# Mutating a nanobody against a sigma factor 70 region 4 domain protein

The starting design is a nanobody set against a largely helical surface of its target, an RNA polymerase sigma factor 70 region 4 type 2 domain-containing protein from Actinomycetota. All structures here are computed, and each effect comes from comparing predictions, not from measurement.

Target: MGPLDRVVHDEEQALVRAAFDRLADEDRELLELRVVFGLDAQNVGEMLGKQAGAVRTAQSRALGRLRSNLQEVGG

Starting design: QVQLVESGGGLVQAGGSLRLSCAASGSTISDSIVGWYRQAPGKQRDFLAVIISDGRTGYADSVKGRFTISRDNAKNTAYLQMNSLKVEDTAVYYCAAYNFSEKGRLYWGQGTQVTVSS

Here is the predicted structure of the unmutated complex.
């Protein structure tokens, strides 16, 4: 999905940002590289010294923690 | 207020080199993730390179070995050194930075045009 979806949903964007801010640094950095900067799992793996599969697993875990944080900040 | 200003674009012959600059104000790039992207007319914006706060870097396969991202913390500026330029590198080049003084906000520069002629 493109940037237009993000612009239309300012309240949702603020909640997502708050939820990101509650993540541990490692989780936040991983999601920023994968989602915000758009690196594929192989590129992130090369950068962080991990296999692409390990990157995808770590991303899945980080997204799970992000979802938990969204429930807390969204009330 | 955080601002990113790209510079260093222009017209260059194939095989040539350019160095792009991304000067930041209102925030400190040493604490940021900084990336470079490009967009050719009618195409999606493409990731090129990223540098994170501890200095590690990552590159898109299409530019590995030809492009180098770096930063100069004293000048609060990130750079993209582009060597062995090809006509297909013609695009508007953007820098982006995350984790400046406001949490979770991604900032973009205005873009600088790079045109590679054969």
């Amino acid at each position: 999905m493109g940037p237009l979806d993000r612009v239309v949903h300012d309240e949702e964007q603020a909640l997502v940002r708050a939820a990101f801010d509650r993540l541990a640094d490692e989780d936040r950095e991983l999601l920023e590289l994968r989602v915000v900067f758009g690196l594929d799992a192989q590129n992130v793996g090369e950068m962080l010294g991990k296999q692409a599969g390990a990157v995808r697993t770590a991303q899945s875990r980080a997204l799970g923690r992000l979802r938990s944080n969204l429930q807390e900040v969204g009330g | 207020q955080v601002q990113l200003v790209e510079s260093g674009g222009g017209l260059v012959q194939a095989g040539g080199s350019l160095r792009l600059s991304c000067a930041a104000s209102g925030s400190t790039i040493s604490d940021s993730i900084v990336g470079w992207y490009r967009q050719a007319p009618g195409k999606q914006r493409d990731f090129l390179a990223v540098i994170i706060s501890d200095g590690r870097t990552g590159y898109a396969d299409s530019v590995k070995g030809r492009f180098t991202i770096s930063r100069d913390n004293a000048k609060n500026t990130a750079y993209l050194q582009m060597n062995s330029l090809k006509v297909e590198d013609t695009a508007v080049y953007y820098c982006a930075a995350y984790n400046f003084s406001e949490k979770g906000r991604l900032y973009w520069g205005q873009g600088t045009q790079v045109t590679v002629s054969s």

Numbering runs sequentially along each chain, without an antibody scheme. The binder's Ile33, Tyr37, Val50, Tyr98 and Leu106 gather around the target's Phe37, while its Phe47, Val50 and Ile52 cover the target's Leu33, Leu39 and Met47. The binder's Arg56 and Lys64 form salt bridges with the target's Glu29 and Glu46, respectively.

Every mutation is in the binder, and each trial is compared with the working design, the best so far.

Trial 1. Arg105 in CDR3 lies near the target's Arg17, another positive charge. Would R105K make the binder better? Probably not; predicted binding looks unchanged. Lysine finds no stable partner, and escaping the like charge seems to count for little.

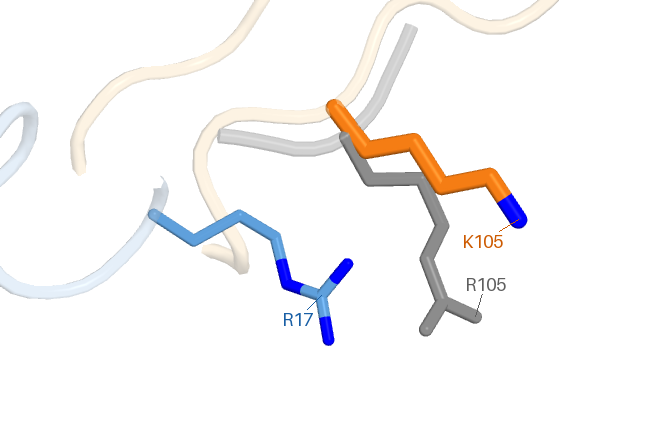
R105K is shown near the target's Arg17, with the old side chain gray, the new one orange and the target blue. These views use one predicted model apiece and draw its polar contacts as dashes; the text follows the consensus of the predictions, so the two can differ.

Trial 2. Val34 in CDR1 only grazes the target's Phe37. Which way, if any, does V34M move binding? Neither way, as modelled. Methionine is just as marginal a contact, suggesting that extra length has little to grip here, and nearby contacts rearrange without net benefit.

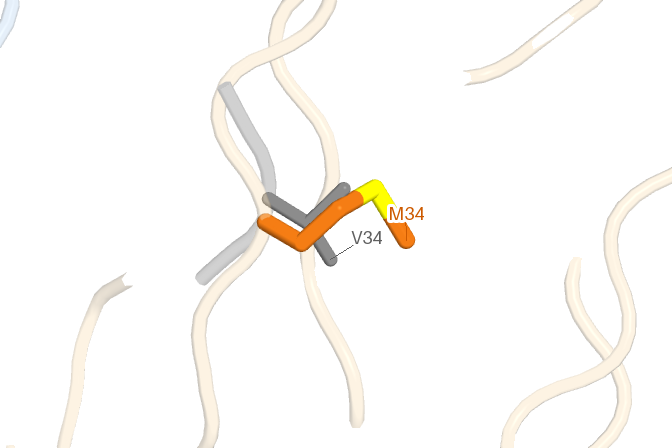
V34M is shown with no target residue close enough to draw.

Trial 3. Phe100 in CDR3 has no consistent contact with the target. Does binding get worse or better with F100Y? Better, the prediction says, and the mutation is kept. Tyr100 lies against the target's Phe20, Asp21 and Arg28 and hydrogen-bonds to Asp21. The added hydroxyl probably anchors the ring at this partly polar patch, outweighing the loss of the hydrogen bond from the binder's Tyr98 to the target's Glu32.

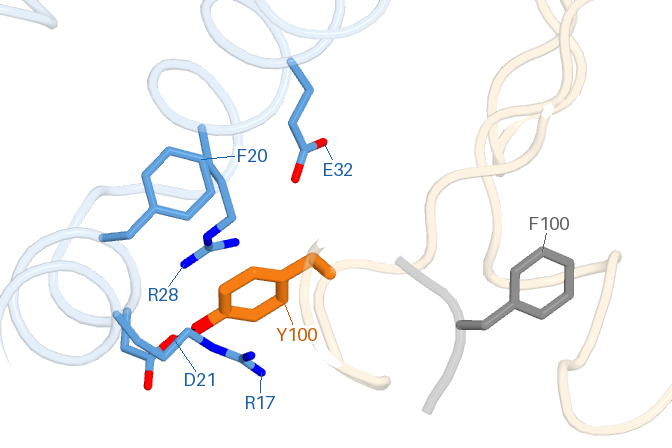
F100Y is shown with the target's Arg17, Phe20, Asp21, Arg28 and Glu32, the old binder laid onto the new pose.

Trial 4. Ser101, next along CDR3, also lacks a lasting contact. What does S101R do to affinity? It raises predicted affinity and joins the working design. Arg101 has no stable partner in this model either, so the contacts do not explain the gain.

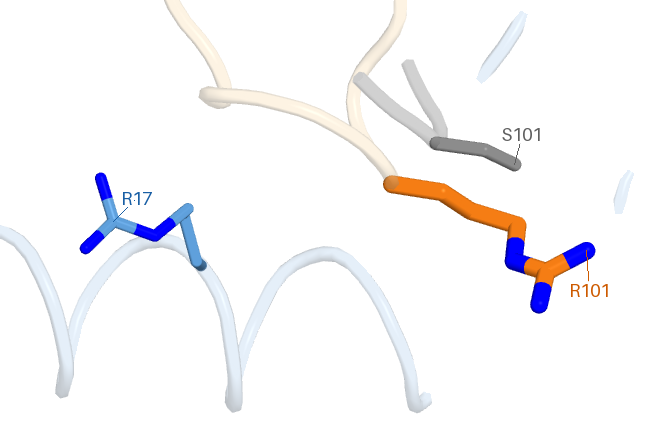
S101R is shown near the target's Arg17.

Trial 5. Ala96, at the base of CDR3, brushes the target's Phe37. Is A96D affinity-enhancing, affinity-reducing or neutral? It is predicted to be strongly reducing. Aspartate still only brushes the ring, but the pose shifts. The binder's Tyr37 loses its hydrogen bond to the target's Phe37 backbone, and its Arg56 loses the salt bridge. A larger, charged group is probably hard to accommodate beside this hydrophobic patch.

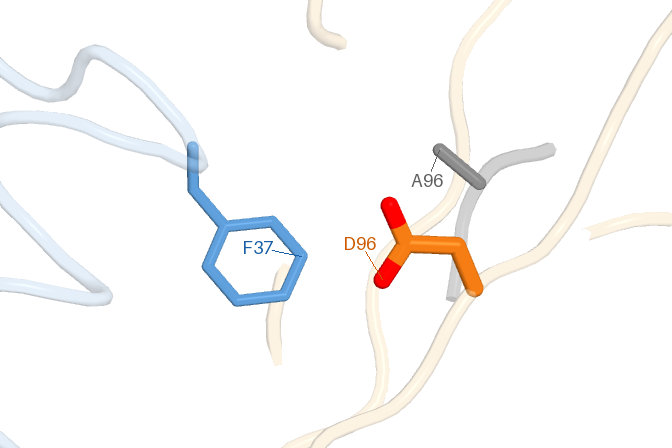
A96D is shown beside the target's Phe37.

Trial 6. Gly104 in CDR3 now makes only faint contact with the target's Arg17. Would G104N improve the binder? Probably not; computed binding is about the same. Asparagine settles on no target residue, so the added side chain apparently contributes little.

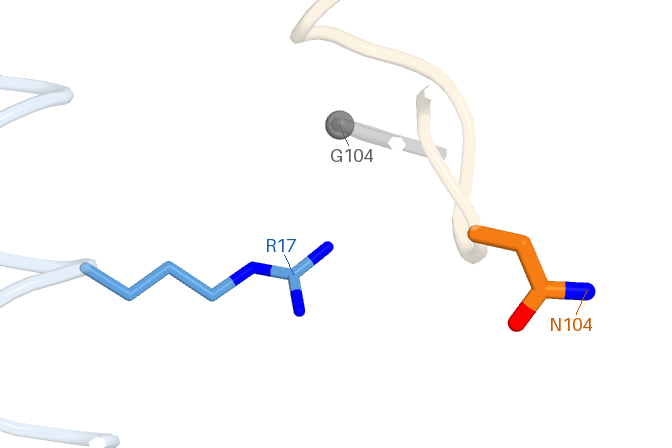
G104N is shown near the target's Arg17, the old binder laid onto the new pose.

Trial 7. Gly58 in CDR2 just reaches the target's Met47. In which direction does G58T shift binding? No real shift is predicted. Threonine meets the target's Asn43 and Met47 and hydrogen-bonds to the Asn43 backbone. However, the binder's Val50 loses touch with Met47, so gains and losses may cancel.

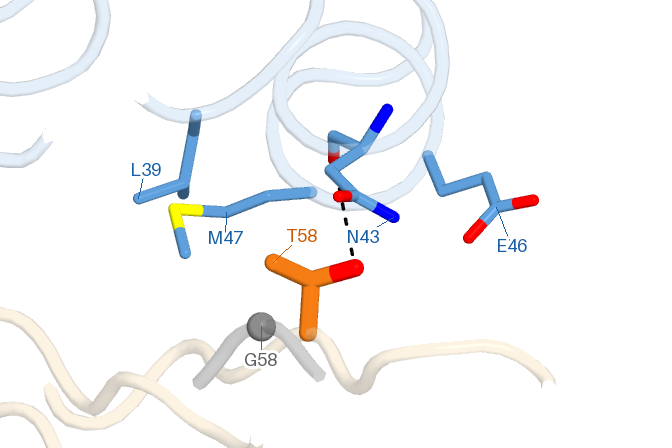
G58T is shown with the target's Leu39, Asn43, Glu46 and Met47.

Trial 8. Val34 still sits at the fringe of the target's Phe37. Is binding worse or better with V34T? Most likely neither, by the prediction. Threonine has a similar shape and keeps the same slight contact, so added polarity seems harmless here.

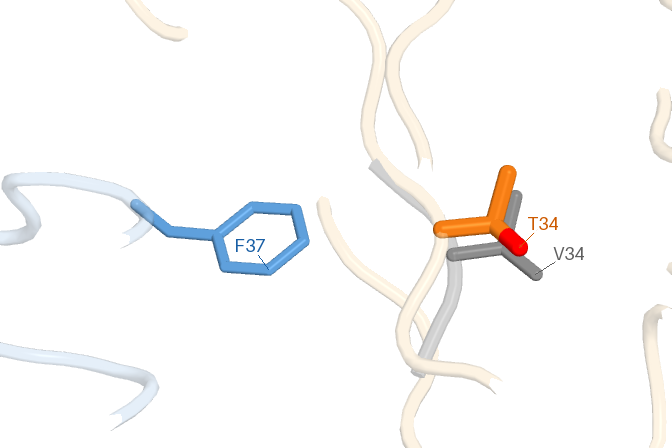
V34T is shown near the target's Phe37.

Trial 9. Tyr98 in CDR3 rests against the target's Glu32, Val36 and Phe37. What does Y98F do to affinity? It leaves modelled affinity about where it was. Phenylalanine retains all three contacts. The hydroxyl, whose hydrogen bond disappeared in trial 3, appears dispensable.

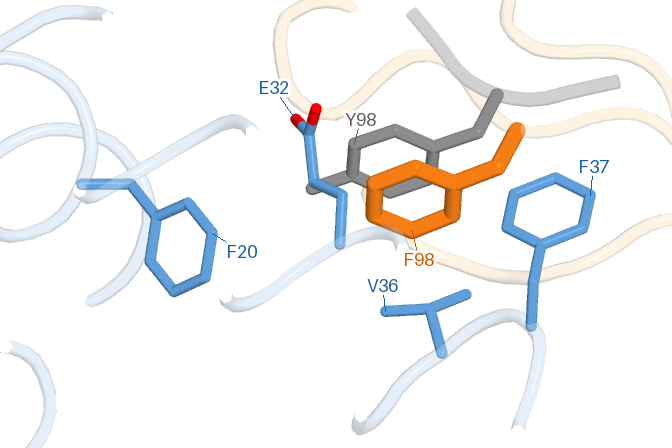
Y98F is shown with the target's Phe20, Glu32, Val36 and Phe37.

Trial 10. Leu106 in CDR3 nestles against the target's Val36 and Phe37. Does L106V count as enhancing, reducing or neutral for affinity? Reducing, according to the prediction. Valine loses Phe37 and hardly reaches Val36. Although still hydrophobic, it is probably too short to cover this patch.

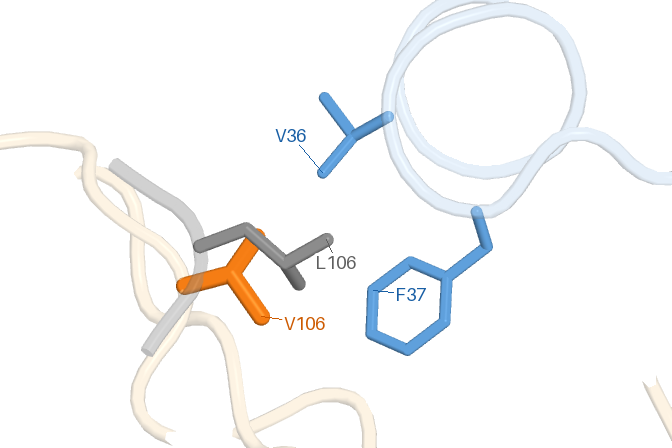
L106V is shown with the target's Val36 and Phe37.

Trial 11. Gly104 remains in glancing contact with the target's Arg17. Would G104Q make the binder better? Probably, yes; predicted binding improves, and the mutation is carried forward. Glutamine lies along the target's Gln13, Val16 and Phe20. One methylene longer than asparagine, it plausibly spans a gap to the helix that the shorter amide could not.

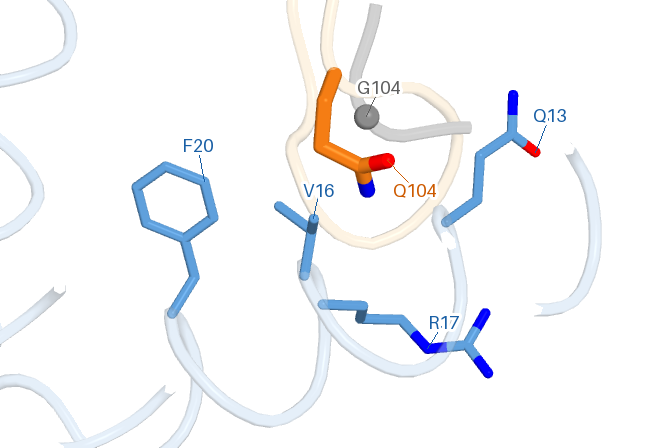
G104Q is shown with the target's Gln13, Val16, Arg17 and Phe20, the old binder laid onto the new pose.

Trial 12. The ring of Tyr98 covers the target's Glu32, Val36 and Phe37. Which way does binding go with Y98A? Sharply downward, as computed. Alanine keeps only Phe37, and the salt bridge from the binder's Arg56 to the target's Glu29 also goes. Since phenylalanine was tolerated, the bulk of the ring is probably what matters.

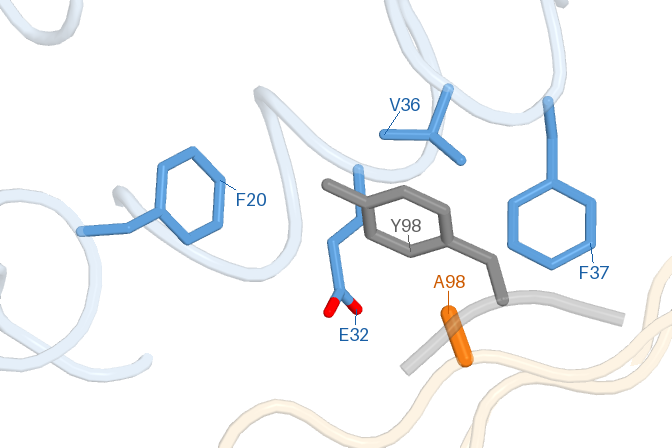
Y98A is shown with the target's Phe20, Glu32, Val36 and Phe37.

Trial 13. Ala96 lightly touches the target's Phe37. Does binding get worse or better with A96R? Much worse, the prediction indicates. Arginine merely skims the target's Val36 and Phe37, while the binder's Tyr100 loses its contacts with the target's Arg17 and Phe20 and its hydrogen bond to Asp21. With both charges faring badly, this position likely needs something small and uncharged, though size and charge have not been separated.

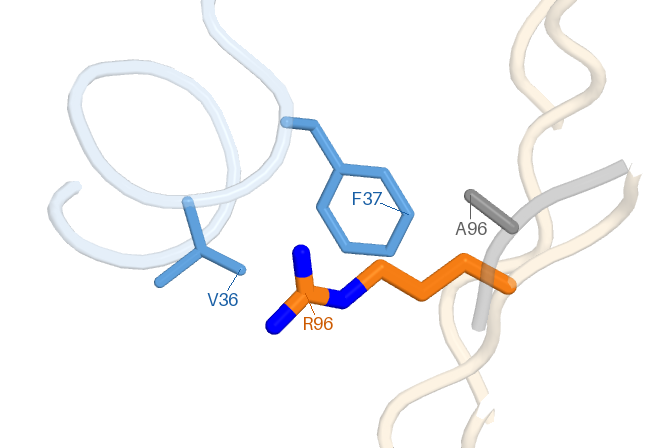
A96R is shown with the target's Val36 and Phe37.

Trial 14. Val34 has only its slight contact with the target's Phe37. What does V34S do to affinity? Essentially nothing, as modelled. Serine is equally peripheral. Longer, more polar and smaller replacements all behave alike, suggesting that this side chain contributes little to the interface.

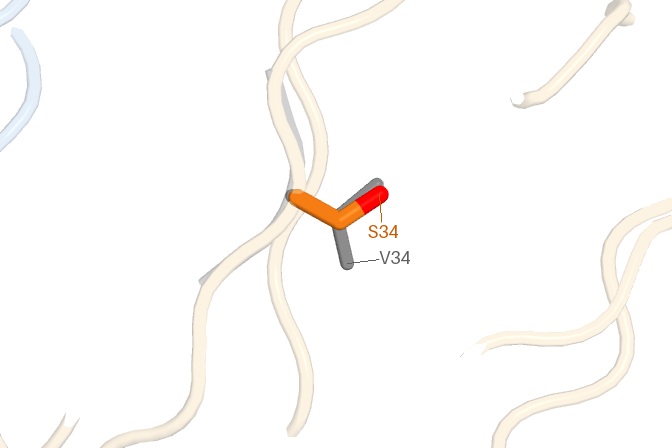
V34S is shown with no target residue near enough to draw.

Trial 15. Ile33 in CDR1 touches the target's Glu32 and Phe37, and Ile52 in CDR2 touches its Glu29, Leu33 and Met47. Are I33T and I52L together affinity-enhancing, affinity-reducing or neutral? They are predicted to be enhancing, and both are kept. Thr33 hydrogen-bonds to Glu32 while staying against Phe37, and Leu52 retains the same three partners. The new bond or a better leucine fit could be responsible, but neither mutation is tried alone.

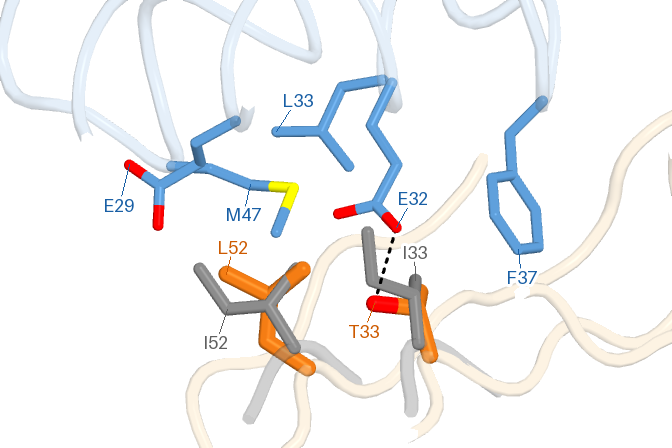
I33T and I52L are shown with the target's Glu29, Glu32, Leu33, Phe37 and Met47.

Trial 16. Thr33 bonds to the target's Glu32 and leans on its Phe37. Would T33S make the binder better? Probably not; predicted binding looks unchanged, and threonine stays. Serine preserves both interactions, which suggests that the methyl group is unnecessary.

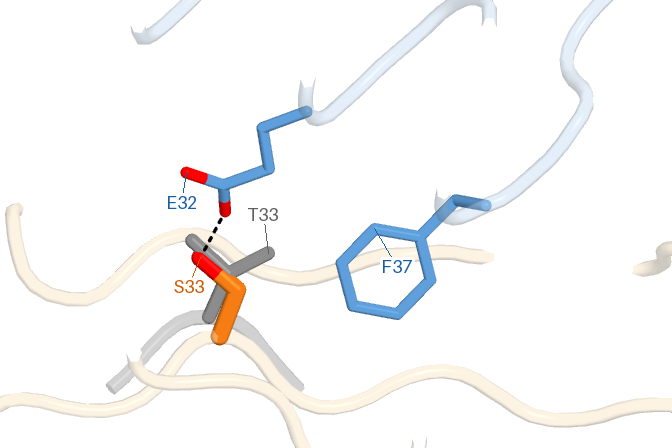
T33S is shown with the target's Glu32 and Phe37.

The best design overall carries I33T, I52L, F100Y, S101R and G104Q. It is predicted to bind far better than the starting design, and its interface is modelled with confidence. In this model, the binder's Arg101 touches the target's Arg17 and makes a backbone hydrogen bond with it, while Gln104 retains only its contact with the target's Val16.

Final design: QVQLVESGGGLVQAGGSLRLSCAASGSTISDSTVGWYRQAPGKQRDFLAVILSDGRTGYADSVKGRFTISRDNAKNTAYLQMNSLKVEDTAVYYCAAYNYREKQRLYWGQGTQVTVSS

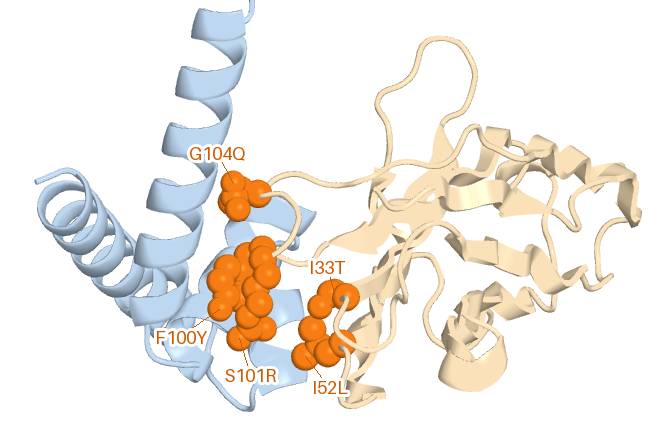
The whole final complex is shown with the target pale blue, the binder pale orange and the side chains that differ from the start as orange spheres.

For this target, the predictions favor thorough hydrophobic coverage of its Val36 and Phe37, using an aromatic ring at binder position 98 and leucine's reach at 106. The binder's Tyr37, Phe47, Val50 and Leu52 extend that coverage across the target's Phe37, Leu39, Leu33 and Met47, flanked by salt bridges from its Arg56 and Lys64. Of these six, only position 52 is varied.

Along the target's helix from Gln13 to Asp21, the predictions favor tyrosine at binder position 100, arginine at 101 and glutamine at 104. Near the target's Glu32, a small hydroxyl-bearing residue suits binder position 33, though its gain is seen only together with Leu52. The replacements tried at binder positions 34, 58 and 105 make little predicted difference. What the predictions argue against is shrinking the side chain at 98 or 106, or putting a larger, charged residue in place of Ala96.